# Tuning a nanobody against a DUF2007 protein

The target is a DUF2007 domain-containing protein from Phocaeicola paurosaccharolyticus.

Target sequence: MTLKSLPQMQNSYQLAILKSILDDEEIPYFVRNENLSAAYGFIPDFQEELQVSEENYDRAIEIIKKGFPEITIE

Starting nanobody, numbered sequentially along the chain: QVQLVESGGGLVQPGGSLRLSCAASGFTFRYYAMNWYRQVPGQGLEWVTSIFRRGNTVYADSVKGRFTVSRDNPKSTVSLQMNSLKPEDTGVYYCMAINFSDLITQHWGQGTQVTVSS

Predicted starting complex, target first:
Amino acid sequence: MTLKSLPQMQNSYQLAILKSILDDEEIPYFVRNENLSAAYGFIPDFQEELQVSEENYDRAIEIIKKGFPEITIE
Amino acid sequence: QVQLVESGGGLVQPGGSLRLSCAASGFTFRYYAMNWYRQVPGQGLEWVTSIFRRGNTVYADSVKGRFTVSRDNPKSTVSLQMNSLKPEDTGVYYCMAINFSDLITQHWGQGTQVTVSS
């Protein structure tokens, strides 16, 4: 199974909205946290990277582009 | 045929509480994410909170800890409990239903006025 990264959200509540939609639509996603060593400095939040399977990627991108107003960036 | 009707708005003093309700008809309510937006005087339309089909909730930072959204699927209603109200919460509150399963459709209510003033 090939995983593909979704575009990064601009803030934490956009990310929460996207996760909630993916859950509602039963699109499995994986959360990736890359760099815990940066937390010793001043990184306030981890920028989570969401990944979905290749077969779900186009559907997930459609949701981001056309879906909920708070996550559709023009 | 599709209808969203908000109610429960009114005039309240700072620090007070209101409970808004949105009654839905004409579509299959349980398939929709339900949302509250507000039109604040002098500002554009502002997202307030969402409650998703499986019950997850997300809040704008400006209302987190003060507002609580809930849904009742058998009654086709969504509610917004607003506590510790501030003058900046004044506005017209709109209910919005959105479905991601098909063509990504939205339905909007007509709004209910909330005024927080001494």

Every structure and every effect on binding described here comes from computational prediction, not measurement.

## Trial 1: What does Asn56 to Lys do in the binder's CDR2?

Prediction: The calculation strongly disfavors it. Asn56 hydrogen-bonds to the target's helical Ser20. Lysine may disrupt that bond, but the variant cannot be placed reliably. The starting design remains the current lead.

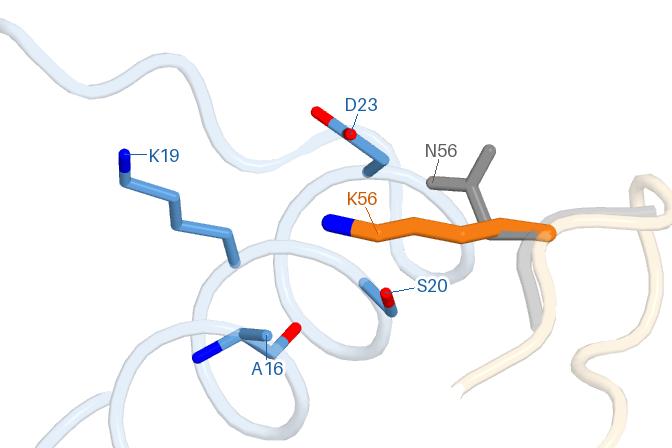
Asn56 to Lys laid onto the earlier pose, with the old side chain gray, the new orange, and target Ala16, Lys19, Ser20 and Asp23 blue. Throughout, dashed lines are the polar contacts of just the one model drawn; the description keeps to bonds found in a majority of the models.

## Trial 2: How do Arg53 to Lys, Val58 to Trp, Met96 to Tyr and Ser101 to Arg fare together?

Prediction: Modelled affinity is higher, and all four substitutions carry forward. In CDR3, Met96 only grazes the target's Phe68, whereas Tyr96 hydrogen-bonds to its Lys66 backbone and rests against Pro69. Arg101, like serine, makes little contact.

In CDR2, Trp58 offers target Ala16 and Ile17 a broader nonpolar face but drops valine's contact with Tyr13. Lys53 keeps the salt bridge to target Glu25 and gives up Asp24, which pairs with binder Arg54. No single substitution can take the credit.

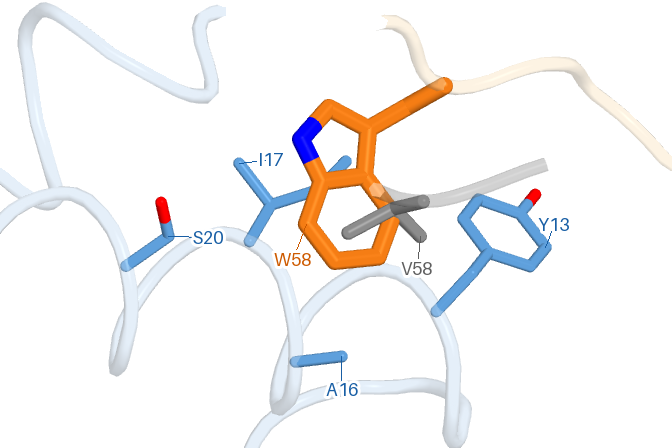
Val58 to Trp beside target Tyr13, Ala16, Ile17 and Ser20.

## Trial 3: What if Asp102 to Arg reverses a CDR3 charge?

Prediction: The reversal is favored by the calculation and joins the current lead. Aspartate hardly reaches the target's Arg59, while arginine puts a like charge near it, and binder Ile104 loses a backbone hydrogen bond to target Lys66. These contacts do not explain the gain.

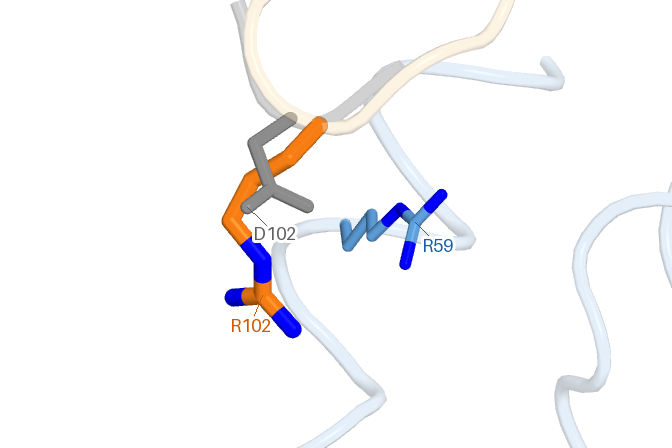
Asp102 to Arg near target Arg59.

## Trial 4: What follows from Phe100 to Pro with Arg102 to Lys?

Prediction: Computed affinity is far lower, and no reliable binding pose emerges. Phe100 lies against the target's Ile21, Glu25, Ile63 and Gly67, spanning two helices. Proline probably cannot cover that surface, though the lysine may also contribute.

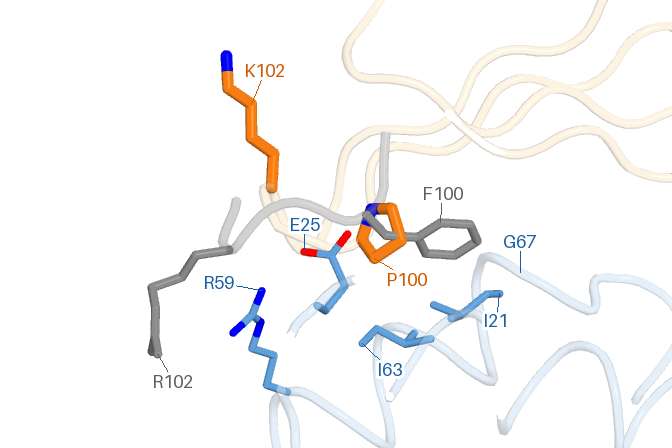
Phe100 to Pro and Arg102 to Lys with target Ile21, Glu25, Arg59 and Ile63.

## Trial 5: How about Trp58 to Tyr with Tyr96 to Met?

Prediction: This pair is heavily disfavored by the calculation. Tyr58 retains target Ile17 but loses Ala16, and Met96 gives up both the hydrogen bond to target Lys66 and the packing against Pro69. New hydrogen bonds from binder Tyr37 and Gln106 to the target backbone apparently cannot compensate.

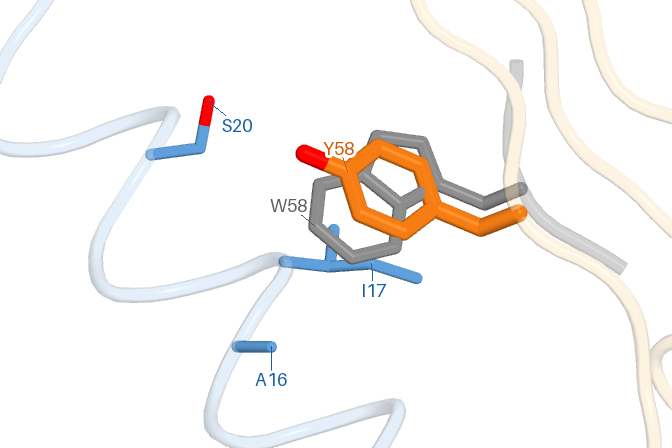
Trp58 to Tyr beside target Ala16, Ile17 and Ser20.

## Trial 6: What do Phe100 to Leu and Arg102 to Asn change?

Prediction: Expected affinity falls sharply, and the binder's placement becomes uncertain. Leucine is hydrophobic but may lack the breadth to cover target Ile21 and Ile63 as phenylalanine does. The asparagine's effect cannot be separated out.

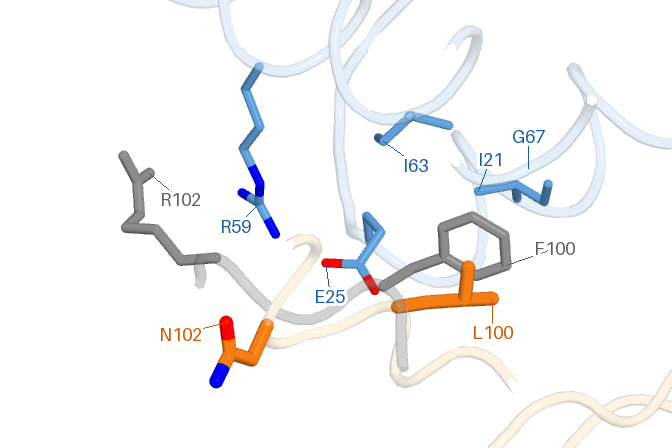
Phe100 to Leu and Arg102 to Asn with target Ile21, Glu25, Arg59 and Ile63.

## Trial 7: What happens with Tyr96 to Ile, Ile98 to Met, Phe100 to Trp and Arg101 to Phe?

Prediction: The calculation strongly disfavors the set and yields no trustworthy complex. Isoleucine lacks the hydroxyl that Tyr96 offers target Lys66, which Ile98 also contacts, and tryptophan may be too bulky for the Phe100 site. Any of the four could be responsible.

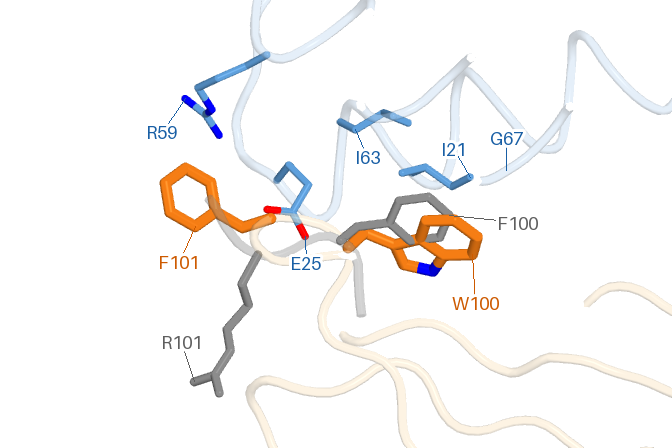
Phe100 to Trp and Arg101 to Phe with target Ile21, Glu25, Arg59 and Ile63.

## Trial 8: What does Asn56 to Lys do in the current lead?

Prediction: Modelled affinity is essentially unchanged, and asparagine stays. Asn56 now only brushes target Ser20, and lysine finds no lasting partner. The contrast with trial 1 suggests that this position matters less once its hydrogen bond is gone.

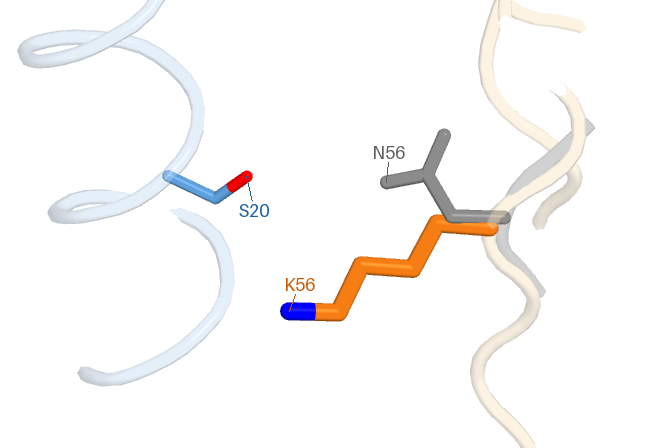
Asn56 to Lys near target Ser20.

## Trial 9: How do Tyr96 to Phe and Arg102 to Tyr compare?

Prediction: Computed affinity is lower. Phe96 still rests on target Pro69 but, lacking a hydroxyl, loses the bond to the Lys66 backbone. Tyr102 only skims target Glu25 and Arg59. The missing bond is a plausible cause, although both positions change.

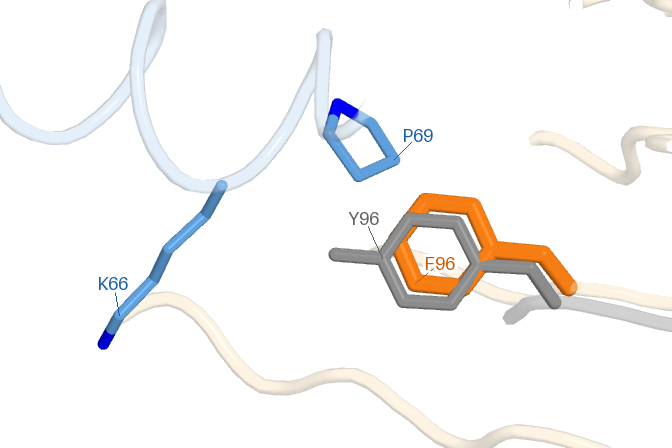
Tyr96 to Phe beside target Lys66 and Pro69.

## Trial 10: What if Asn56 to Phe accompanies Tyr96 to Phe?

Prediction: The combination is strongly disfavored by the calculation, with no dependable pose. The hydroxyl that bonds to target Lys66 is again missing, and a bulky ring near target Ser20 may add to the cost.

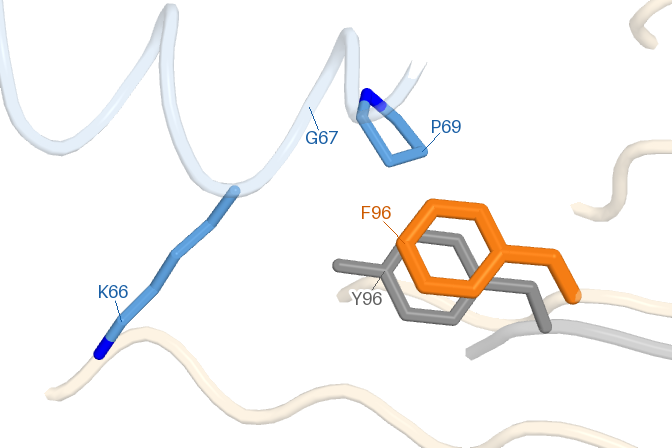
Tyr96 to Phe with target Lys66, Gly67 and Pro69.

## Trial 11: Where do Arg101 to Gln and Ile104 to Leu take the design?

Prediction: Expected affinity is much lower. Gln101 stays as peripheral as arginine. Leu104 keeps isoleucine's contacts with target Glu62, Ile63 and Lys66, adding packing against Arg59 and a backbone hydrogen bond to Lys66. The contacts leave the loss unexplained.

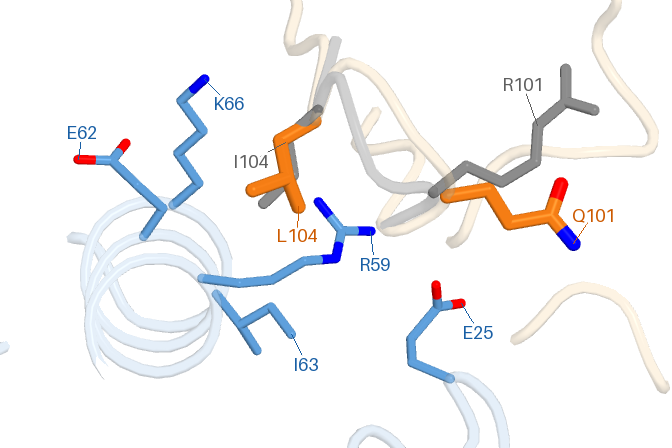
Ile104 to Leu and Arg101 to Gln with target Glu25, Arg59, Glu62, Ile63 and Lys66.

## Trial 12: What comes of Arg54 to Gly, Trp58 to Phe, Tyr96 to Met and Arg101 to Ser?

Prediction: The calculation disfavors them by a wide margin. Gly54 forfeits the salt bridge to target Asp24, Phe58 loses target Ala16, and Met96 keeps target Pro69 without bonding to Lys66. Position 101 remains marginal. The losses plausibly add up.

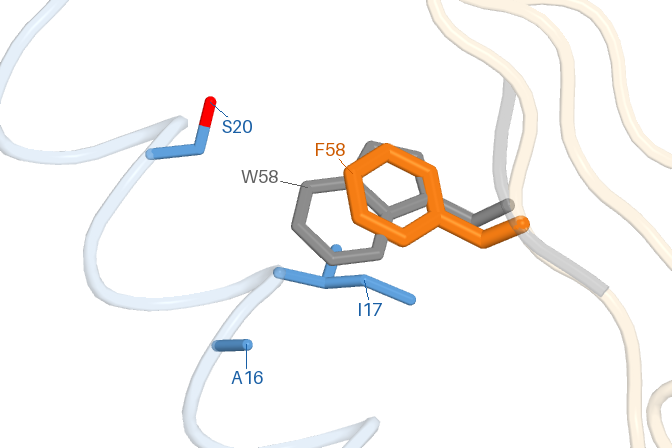
Trp58 to Phe beside target Ala16, Ile17 and Ser20.

## Trial 13: What is the effect of Gln106 to Leu alone?

Prediction: Modelled affinity drops steeply. Gln106 lies against target Lys66, while leucine makes no consistent contact, perhaps because a polar amide better suits that charged neighbor. Binder Ile104 also lets go of target Glu62 and Ile63, and a new salt bridge from Arg101 to target Glu25 does not offset the losses.

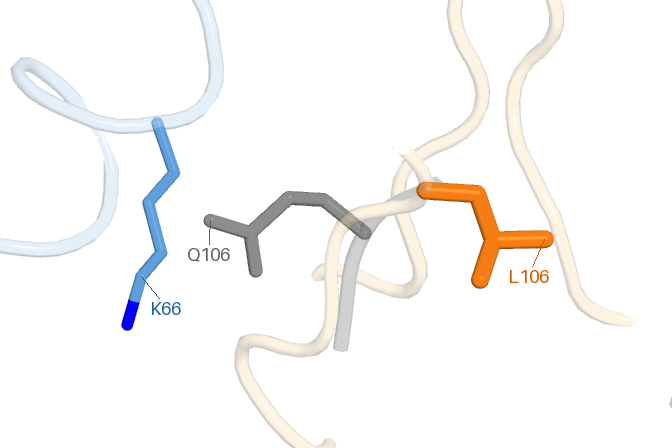
Gln106 to Leu near target Lys66.

## Trial 14: How does Phe100 to His fare alongside Ile104 to Leu?

Prediction: Computed affinity is far lower, and the complex is poorly defined. Histidine is smaller and more polar than phenylalanine, which may suit target Ile21 and Ile63 poorly. Leu104 also appears in trial 11, so it may share the blame.

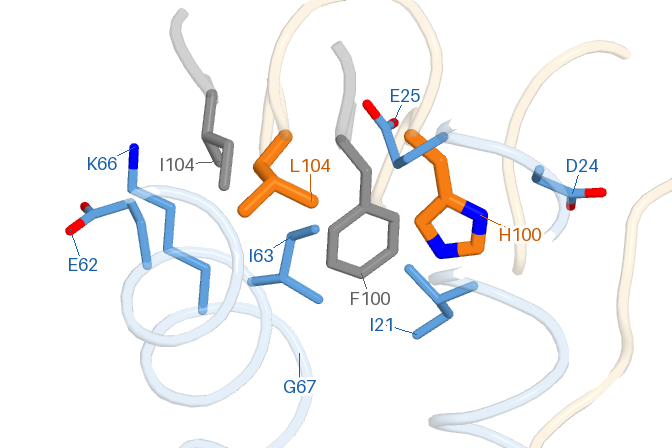
Phe100 to His and Ile104 to Leu with target Ile21, Glu25, Glu62, Ile63 and Lys66.

## Trial 15: What do Ser50 to Ile and Phe52 to Leu do in CDR2?

Prediction: The calculation favors the pair, and both enter the current lead. Ser50 has no stable partner, whereas Ile50 reaches target Ile17. Leu52 largely gives up phenylalanine's packing against target Ile17 and Ile21, so the hydrophobic contact with Ile17 seems to pass between positions. Binder Tyr96 also gains packing against target Lys66.

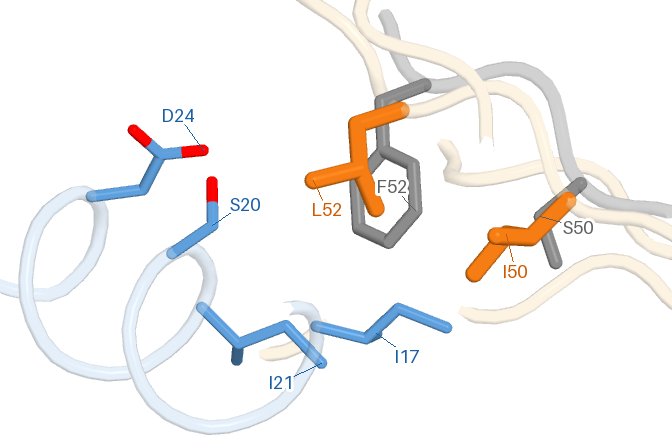
Phe52 to Leu and Ser50 to Ile with target Ile17, Ser20, Ile21 and Asp24.

## Trial 16: What does Phe100 to Ile do by itself?

Prediction: It is strongly disfavored by the calculation. Ile100 keeps target Ile21, Glu25 and Ile63 and adds a backbone hydrogen bond to Arg59, but no longer reaches Gly67. This isolated substitution suggests that the site needs phenylalanine's shape as well as its hydrophobicity.

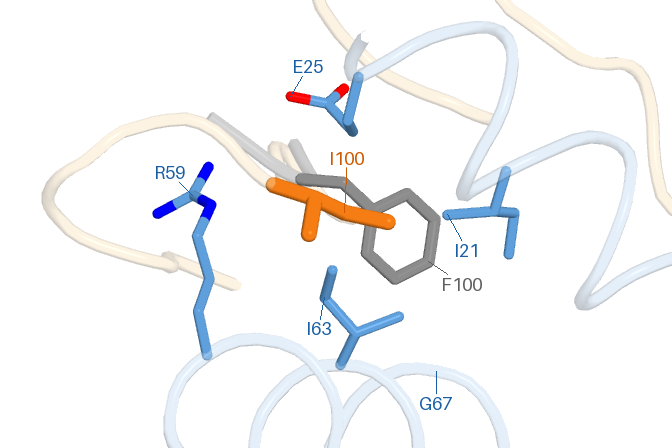
Phe100 to Ile with target Ile21, Glu25, Arg59, Ile63 and Gly67.

## Trial 17: What about Tyr59 to Thr, Tyr96 to Arg, Phe100 to Tyr and Gln106 to Asn?

Prediction: Expected affinity is much lower, with no reliable placement. Binder Tyr59 only grazes target Tyr13, but the other three positions make firm contacts. Arg96 may repel target Lys66, Asn106 may fall short of it, and Tyr100 brings a hydroxyl to a largely nonpolar site.

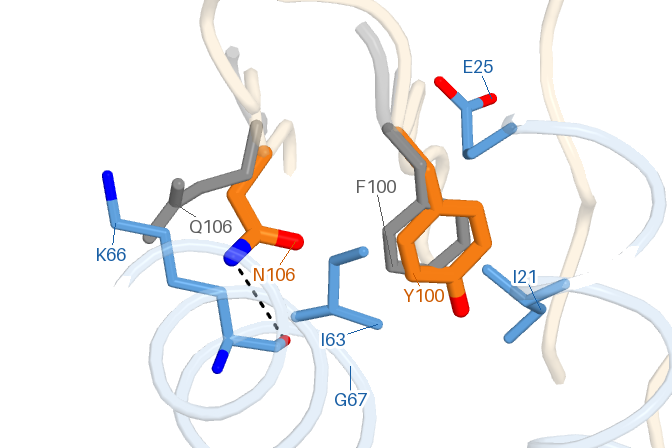
Phe100 to Tyr and Gln106 to Asn with target Ile21, Glu25, Ile63, Lys66 and Gly67.

## What this target wants from a binder

The best design comes from trial 15 and includes the substitutions from trials 2 and 3. Its interface is confidently modelled, and its predicted affinity is far higher than the starting nanobody's.

Final sequence: QVQLVESGGGLVQPGGSLRLSCAASGFTFRYYAMNWYRQVPGQGLEWVTIILKRGNTWYADSVKGRFTVSRDNPKSTVSLQMNSLKPEDTGVYYCYAINFRRLITQHWGQGTQVTVSS

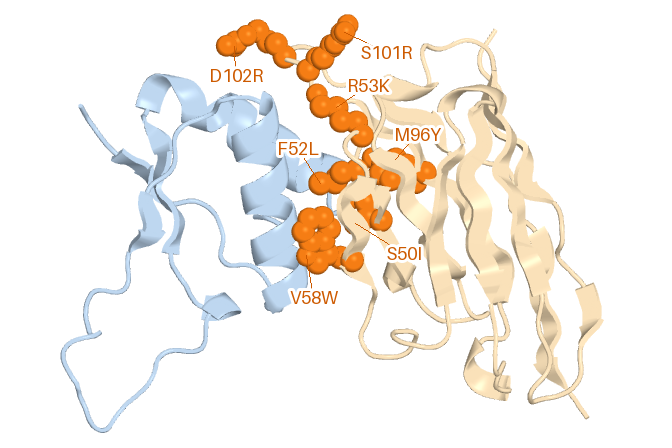
The final complex, with the target pale blue, the binder pale orange and the substituted side chains as orange spheres.

The predictions favor hydrophobic cover for the target's helix around Ala16 and Ile17, supplied by binder Trp47, Ile50 and Trp58. Beside that patch, positive side chains at binder positions 53 and 54 complement target Glu25 and Asp24.

In CDR3, they favor Phe100 between target Ile21, Ile63 and Gly67, along with Tyr96, whose ring meets target Pro69 while its hydroxyl reaches the Lys66 backbone. Binder Ile98, Ile104 and the polar Gln106 gather around that same lysine.

The clearest substitutions to avoid are Phe100 to Ile and Gln106 to Leu, each strongly disfavored alone. Every variant that replaces Phe100, Tyr96, Trp58 or Ile104 has lower predicted affinity, though mostly in combinations that leave the individual causes uncertain.